# Covering the helical face of a bacterial NIPSNAP-domain protein: a design review

The surface covered here is a broad patch with two characters. Much of it is a greasy helix near the target's N-terminus, flanked by a second helical region. Along one side runs a more polar stretch of strand, carrying both acidic and basic side chains. The target is a NIPSNAP domain-containing protein from Bacteria, and the chain shown may be one domain of it. The binder is a 67-residue minibinder built from three helices. Structures and binding changes alike are the output of computational models; nothing here was observed in an experiment.

Target sequence: MAMEFLRRTALTFAAALVFANVPQLAAASEQQPAVHQLRIYEIFDNNKQAFHERFRDHAMRIMAKYDFKIVAQWETRHEGRTEFVYLLQWPDRATLTDRWAKFMADQEWAAIKKRTAAQHGQLVGNIEDRVLTVQDYSPTQVFQ

Starting binder sequence: SQNNAGLSPEERYQARLAEAEEIRKKILKILSKEFKKHGIDVSPEKLESEFDVEDISFLIYLYRNYM

Predicted complex (target, then binder):
Amino acid sequence: MAMEFLRRTALTFAAALVFANVPQLAAASEQQPAVHQLRIYEIFDNNKQAFHERFRDHAMRIMAKYDFKIVAQWETRHEGRTEFVYLLQWPDRATLTDRWAKFMADQEWAAIKKRTAAQHGQLVGNIEDRVLTVQDYSPTQVFQ
Amino acid sequence: SQNNAGLSPEERYQARLAEAEEIRKKILKILSKEFKKHGIDVSPEKLESEFDVEDISFLIYLYRNYM
């Protein structure tokens, strides 16, 4: 297994910086609501099959190792680009951040991304990431 | 968002990429400085070469939310 020393050390430094800069929690009168996370990936028509295969066959399994709760995933077209969209559920923001850091540091996942880049080129373009506060009037607040 | 009301879809896309690029530059400089504090002299450009777009997206998330 190739050691990705600089990458892994940088992720460790990023985690340390998060602890040094963690903002105080919101106003004391608020409960910590569950958060959802909407991920919007630009994918490319010429190799999106490889993206979908990687997500279906590898990303989902490795994400499950780190307690990701994937609610649903979709493909759409938006403003002339193809997008892969998926929704995650988290008990709070801190868990979201911790589990993402662990997933990004996962060595099997890193190797898979490197292999698919060598075989197919870049699979993902711009990524939008939106953390969503669950509303108490939503018909569904926790997905099973 | 509403601030893109006079922009074409392509102009909005390019604006998002430019913002992400500015944040990427900032977080890589911060990380390079952290390496230097630990005795490792590595440029932001070398660090960038170790990351794919998904890694960079997570670092941008950390910057936007915690830095």

In the starting model, the binder's helix 1 ran along the polar strand with its first half, where Arg16 paired with the target's Glu128, and reached the greasy helix with its second half, where Phe35 sat against Leu6, Thr9, Ala10 and Phe13. Helix 3 covered the rest: Phe58 lay on the target's Trp100, Ala101 and Met104, while Leu62 met Ala14 and Val18. Each variant below was compared with the current lead, meaning the best design up to that point.

## Helix 1 along the polar strand

The first variant carried Ala20 to Lys, in the middle of the binder's helix 1. Ala20 had no steady contact with the target, although the acidic Glu128 lay close by. With Ala20 to Lys applied, binding to the target was presumably enhanced, by a plain margin, and the variant became the current lead. In the model, Lys20 formed a salt bridge with the target's Glu128 and hydrogen bonds to Asn126 and to the backbone of Ile127. The likely reason is charge: a positive side chain replaced a small, inert one beside an acidic residue.

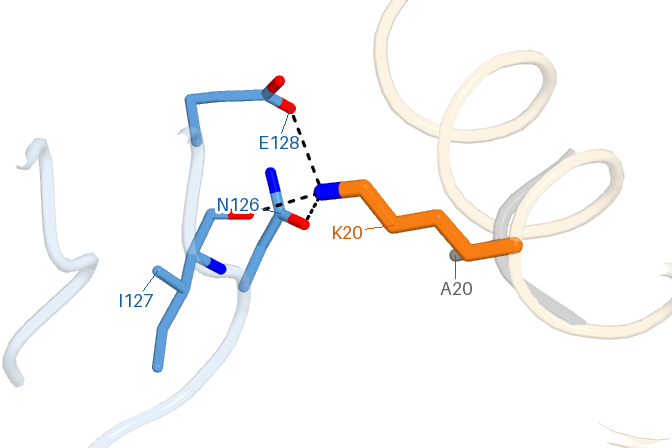
Close-up of Ala20 to Lys, with the old side chain in gray, the new one in orange and the target's Asn126, Ile127 and Glu128 in blue. These views use one predicted model apiece and draw its polar contacts as dashes; the text counts only contacts that most of the models share.

## The loop leading into helix 3

Asp52 to Glu came next, in the loop just before helix 3. Asp52 packed against the target's Lys113 and formed a salt bridge with it. The mutation was predicted to render the binder less sticky toward the target, and the current lead stayed as it was. Glu52 still lay against Lys113, but the salt bridge was gone from the model, as was a contact between the binder's Leu31 and the target's Ala10. The charge was unchanged, so the extra length of Glu probably suited this spot less well.

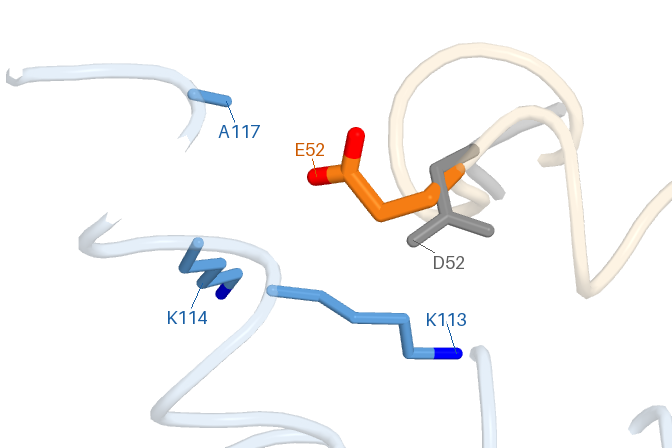
Close-up of Asp52 to Glu, with the target's Lys113, Lys114 and Ala117.

The following variant paired two mutations, Leu17 to Ile in helix 1 and Val53 to Pro at the start of helix 3. Leu17 packed on the target's Asn126, and Val53 on Val124 and Ile127. Together, the two changes likely left complex formation unaffected, and the lead was retained. Ile17 kept the Asn126 contact. Pro53 kept Val124 and exchanged Ile127 for Gln122, while nearby binder residues Phe51 and Leu59 both picked up the target's Leu11. Both new side chains are apolar, like the ones they replaced, which may be why the pair was tolerated.

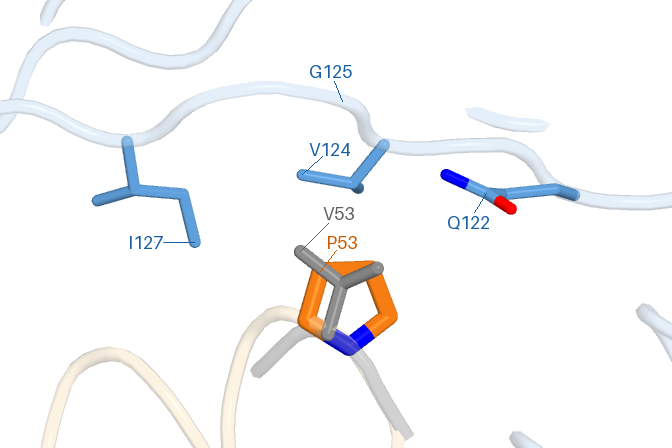
Close-up of Val53 to Pro, with the target's Gln122, Val124, Gly125 and Ile127.

## The two ends of the binder chain

Two mutations near the C-terminus were then modelled together: Leu62 to Tyr in helix 3 and Met67 to Ile at the last residue. Leu62 sat on the target's Ala14 and Val18, and Met67 on Leu17. The binding call for the pair against the target was a loss, again a computed one, and the lead did not change. Tyr62 held both of its predecessor's contacts and added Leu17, whereas Ile67 had no steady contact. The binder's Leu31 also came away from the target's Phe13 and Ala14. One plausible reading is that the bulkier Tyr62 disturbed the packing around it, but the pair does not show which mutation was responsible.

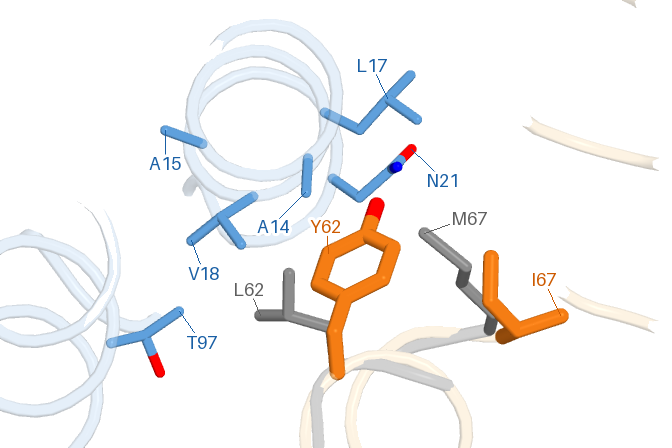
Close-up of Leu62 to Tyr and Met67 to Ile, with the target's Ala14, Ala15, Leu17, Val18, Asn21 and Thr97.

At the other end of the chain, Gln2 to His was tried in the N-terminal loop, where Gln2 made no steady contact with the target. For this variant, predicted binding to the target was steady, and the lead was kept. His2 made no steady contact either, so an unchanged result is what one would expect.

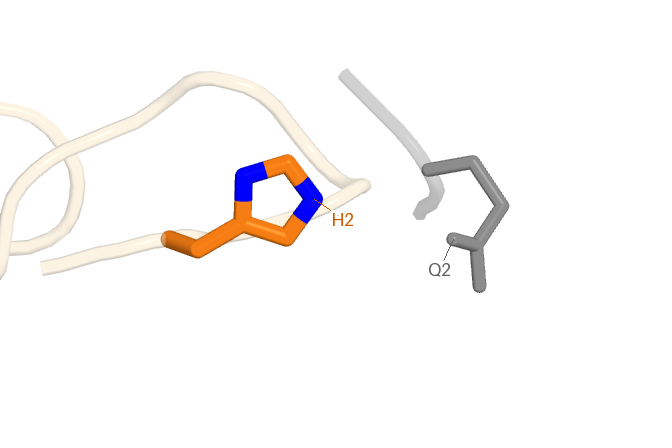
Close-up of Gln2 to His, with no target residue close enough to be drawn.

## Helix 2 and the start of the greasy helix

Attention moved to helix 2 with Glu50 to Tyr, made together with Ile30 to Leu in helix 1. Glu50 packed on the target's Leu6, and Ile30 made a marginal contact with Leu17. Set against the current lead, the double variant was predicted to be indistinguishable in binding, and it was not carried forward. Tyr50 now reached Met3 as well as Leu6, and Leu30 touched Leu17 as lightly as Ile30 had. Elsewhere, the binder's Phe51 gained Leu11, while Ile40 lost Phe5 and Lys46 lost Leu6. An aromatic ring suits apolar neighbors better than a carboxylate does, but the contacts lost nearby may have offset that.

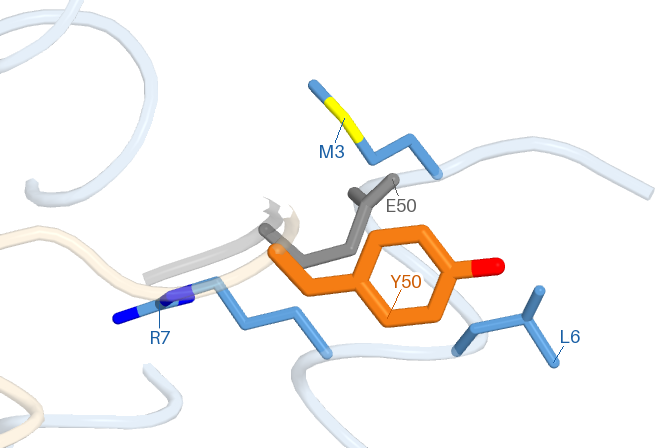
Close-up of Glu50 to Tyr from the variant that also carried Ile30 to Leu, with the target's Met3, Leu6 and Arg7.

Glu50 to Tyr was next modelled alone, again replacing a side chain that lay on the target's Leu6. With this single mutation applied, binding to the target was presumably maintained, and the lead stood. Tyr50 packed on Met3, Leu6 and Arg7, and the binder's Leu59 gained Leu11. The contacts of Ile40 with Phe5 and of Lys46 with Leu6 were again missing. The wider reach of Tyr50 was therefore not enough, by itself, to move the prediction.

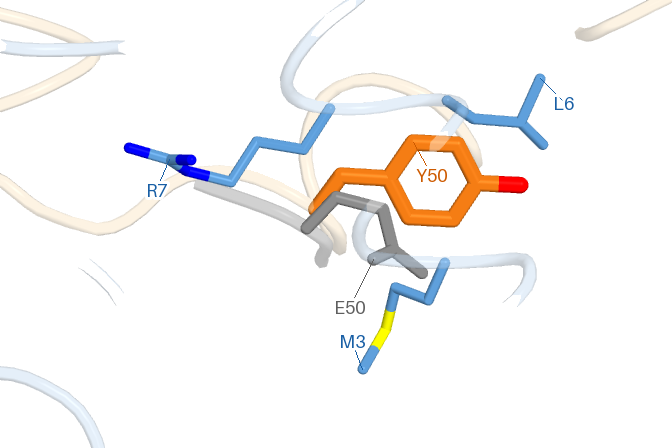
Close-up of Glu50 to Tyr as a single mutation, with the target's Met3, Leu6 and Arg7.

## The outer face of helix 1

Glu22 to Lys reversed a charge on helix 1 at a position with no steady contact to the target. The mutation was modelled as making the binder no more or less sticky toward the target, and the lead was unchanged. Lys22 also found no steady partner. The one contact that disappeared was between the binder's Tyr66 and the target's Val22. With no target residue engaged before or after, the reversed charge probably had little to act on.

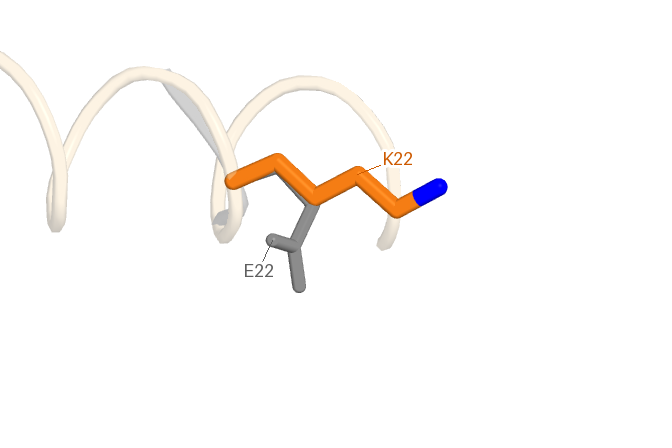
Close-up of Glu22 to Lys, with no target residue close enough to be drawn.

Tyr13 to Ala was made further up the same helix. Tyr13 hydrogen-bonded to the target's Glu42 and packed on Arg81 and Asn126. The mutation likely disfavored complex formation, and the lead was kept. Ala13 had no steady contact, and neighboring binder residues let go as well: Pro9 lost Glu79, Glu10 lost its salt bridge with Arg81, and Arg12 lost its salt bridge with Glu79. Ala can supply neither the ring nor the hydroxyl group of Tyr, which probably accounts for at least part of the loss.

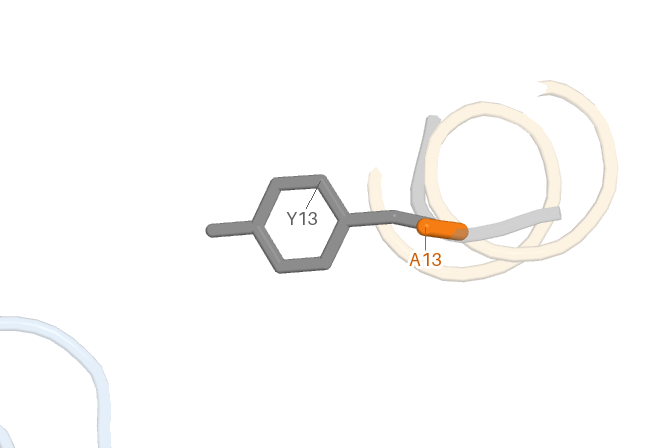
Close-up of Tyr13 to Ala, with no target residue close enough to be drawn.

Glu22 to Lys and Glu50 to Tyr were then combined. In the lead, Glu22 had no steady contact and Glu50 lay on the target's Leu6. The binding call for the combination was no change, as far as the model could tell, so the lead remained. Lys22 was still without a partner, and Tyr50 packed on Met3 and Leu6. The binder's Phe51 and Leu59 both gained Leu11, while Leu31 lost Ala10, Ile40 lost Phe5 and Lys46 lost Leu6. This mix of gains and losses fits a level result.

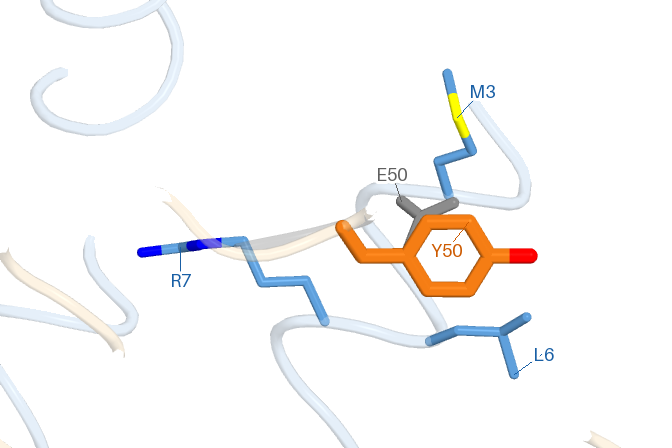
Close-up of Glu50 to Tyr from the variant that also carried Glu22 to Lys, with the target's Met3, Leu6 and Arg7.

## Phe51, Leu17 and position 50

Phe51 to Met addressed the loop between helices 2 and 3, where Phe51 packed on the target's Arg7 and Ala10. For this variant, binding to the target was predicted to hold steady, and the lead was not replaced. Met51 touched Arg7 and Ala10 more lightly, and the binder's Leu31 lost Ala10. Met is also large and apolar, which may explain why the thinner contact carried no visible cost.

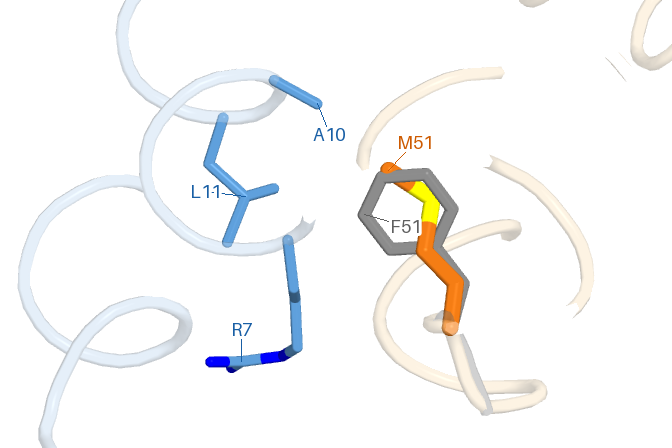
Close-up of Phe51 to Met, with the target's Arg7, Ala10 and Leu11.

Leu17 to Ile returned, this time with Glu50 to Tyr. Leu17 packed on the target's Asn126 and Glu50 on Leu6. Measured against the current lead, the pair was computed to bind about equally well, and it was set aside. Ile17 kept Asn126, and Tyr50 covered Met3, Leu6 and Arg7. The binder's Phe51 and Leu59 gained Leu11, while the contacts of Leu31 with Ala10, Ile40 with Phe5 and Lys46 with Leu6 were lost. Swapping Leu for Ile preserves apolar character and size, in keeping with the small effect.

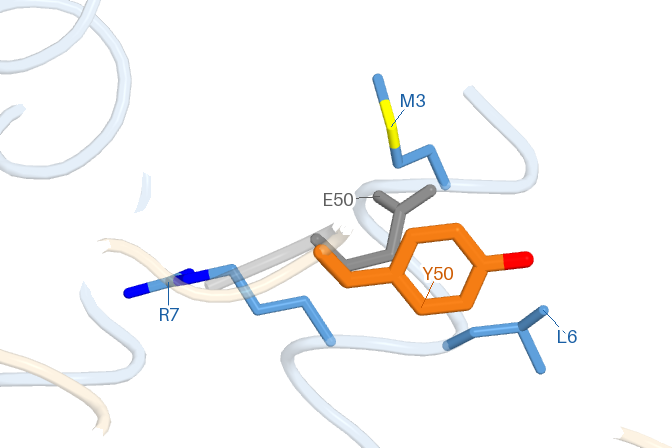
Close-up of Glu50 to Tyr from the variant that also carried Leu17 to Ile, with the target's Met3, Leu6 and Arg7.

## Helix 3 over the greasy helix

Glu34 to Ala in helix 1 and Leu62 to Glu in helix 3 were modelled together. Glu34 packed on the target's Phe13 and Leu17, and Leu62 on Ala14 and Val18. With both applied, binding to the target was presumably reduced by a large margin, and the lead stayed in place. Ala34 kept a faint contact with Phe13, and Glu62 made only slight contact with Val22 and Thr97. The binder's Arg12 also lost its salt bridge with Glu79. A charged side chain is a poor match for the apolar residues that Leu62 had covered, a likely contributor, although the two mutations were not separated.

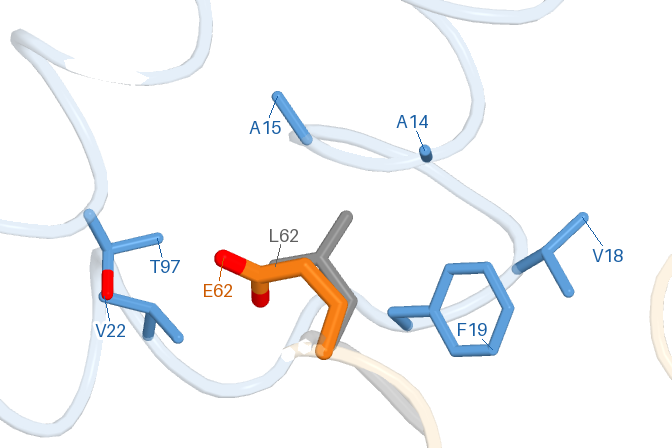
Close-up of Leu62 to Glu, with the target's Ala14, Ala15, Val18, Phe19, Val22 and Thr97.

Another pair joined Leu59 to Met in helix 3 with Met67 to Asp at the C-terminus. Leu59 grazed the target's Leu11 and Ala14, and Met67 packed on Leu17. The double variant was predicted to be far less sticky toward the target, and the lead was kept. Met59 settled on Leu11, but Asp67 had no steady contact, and the binder's Glu34 lost Leu17. Placing a negative charge where an apolar side chain had met Leu17 is the more obvious liability, though this pair cannot prove it.

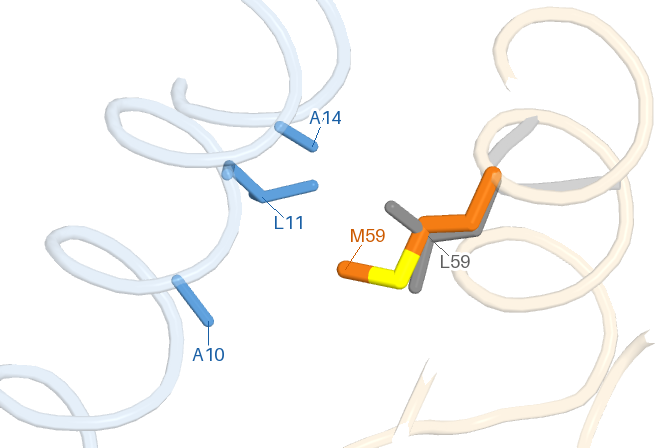
Close-up of Leu59 to Met, with the target's Ala10, Leu11 and Ala14.

## Helix 2 again, with a change on helix 1

Arg24 to Lys in helix 1 was combined with Glu50 to Tyr. Arg24 had no steady contact with the target, and Glu50 lay on Leu6. The pair likely favored complex formation, by a plain margin, and became the current lead. Tyr50 packed on Met3, Leu6 and Arg7, and the binder's Phe51 and Leu59 gained Leu11. Leu31 lost Phe13, Ile40 lost Phe5 and Lys46 lost Leu6. Lys24, like Arg24, had no steady contact. Since Glu50 to Tyr alone had left the prediction level with much the same contacts, they do not explain the gain, and Arg24 to Lys was never tested by itself.

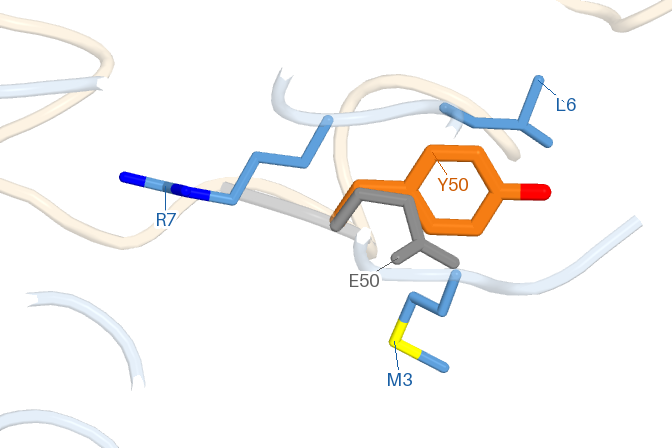
Close-up of Glu50 to Tyr from the variant that also carried Arg24 to Lys, with the target's Met3, Leu6 and Arg7.

## The rim of the interface

On this new lead, Val53 to Ala trimmed the residue that opens helix 3 and packed on the target's Val124. The binding call was a loss, in the model's estimate, and the lead was unchanged. Ala53 still touched Val124, but the salt bridges around it shifted: the binder's Glu54 gave up Arg54 for hydrogen bonds to Tyr41 and Trp109, and Asp55 lost its salt bridge with Lys113. The smaller side chain probably filled this spot less well.

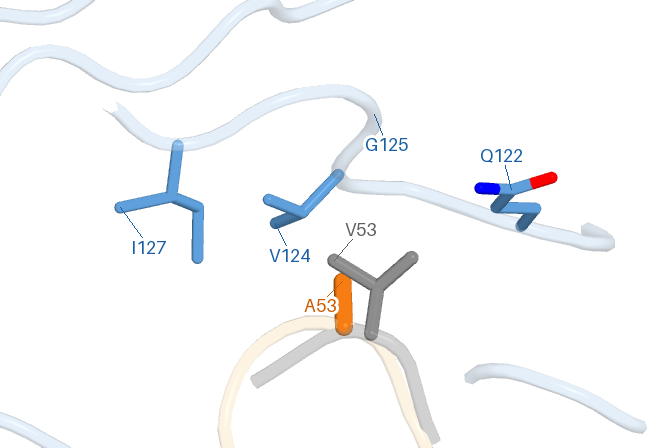
Close-up of Val53 to Ala, with the target's Gln122, Val124, Gly125 and Ile127.

His38 to Met followed, near the end of helix 1, where His38 packed on the target's Phe13. For this mutation, predicted binding was steady, and the lead was retained. Met38 had no steady contact, the binder's Glu34 lost Leu17, and Tyr50 lost Arg7. The contacts alone would have suggested some cost, and they do not explain why none appeared.

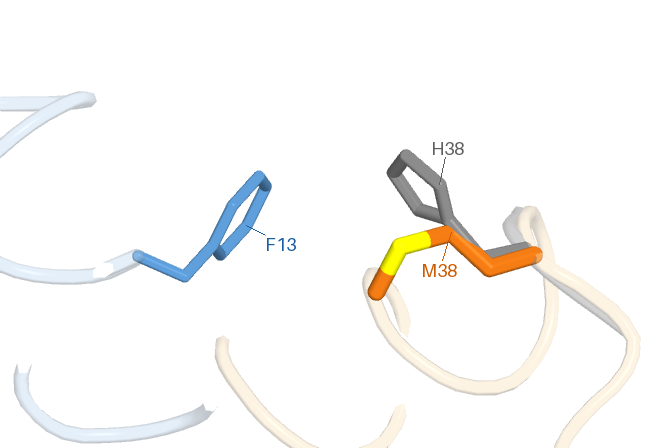
Close-up of His38 to Met, with the target's Phe13.

Tyr66 to Leu was made near the end of helix 3. Tyr66 packed on the target's Val18, Leu25, Arg93 and Thr97, and hydrogen-bonded to Thr97. Compared with the current lead, the variant was predicted to be indistinguishable in binding, and the lead stood. Leu66 kept Val18 and added Asn21 but gave up the hydrogen bond. The binder's Leu62 gained Ala15 and Asn65 gained Val18, which may have compensated.

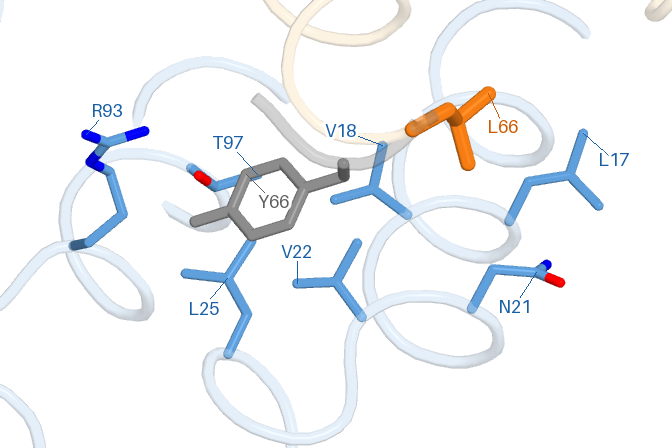
Close-up of Tyr66 to Leu, with the target's Leu17, Val18, Asn21, Val22, Leu25, Arg93 and Thr97.

The best design overall was therefore the variant carrying Ala20 to Lys, Arg24 to Lys and Glu50 to Tyr. Its binding was predicted to be far better than that of the starting design.

Final binder sequence: SQNNAGLSPEERYQARLAEKEEIKKKILKILSKEFKKHGIDVSPEKLESYFDVEDISFLIYLYRNYM

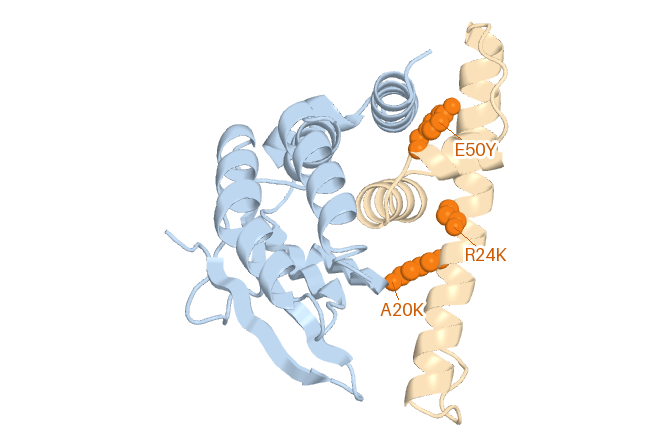
The whole final complex, with the target in pale blue, the binder in pale orange and the side chains that differ from the start as orange spheres.

## What this target wants from a binder

Beside the polar strand, the predictions favor a positive side chain at binder position 20, within reach of the target's Glu128; this was the clearest gain, and it came from a single mutation. Position 13 favors Tyr over Ala, since Tyr meets Glu42, Arg81 and Asn126. Position 52 favors Asp over the longer Glu opposite Lys113.

Over the greasy helix, the predictions favor keeping Leu at 62 and Met at 67. Every variant that altered either one was predicted to lose, most heavily when a negative charge was introduced, but always with a second mutation present. The roles of Glu34 and Leu59 remain unresolved for the same reason. At position 53, Val did better than Ala, while Pro was tolerated alongside Leu17 to Ile.

Position 50 accepts Tyr next to Met3 and Leu6. Its benefit appeared only together with Arg24 to Lys, so that pair is best kept intact until each half has been tested in the same background. Other positions look more forgiving: Met at 51, Met at 38 and Leu at 66 all left the prediction level, as did changes at 2 and 22, which do not touch the target. What the predictions advise against is placing acidic side chains over the greasy helix, removing the Tyr at 13, or lengthening the acid that faces Lys113.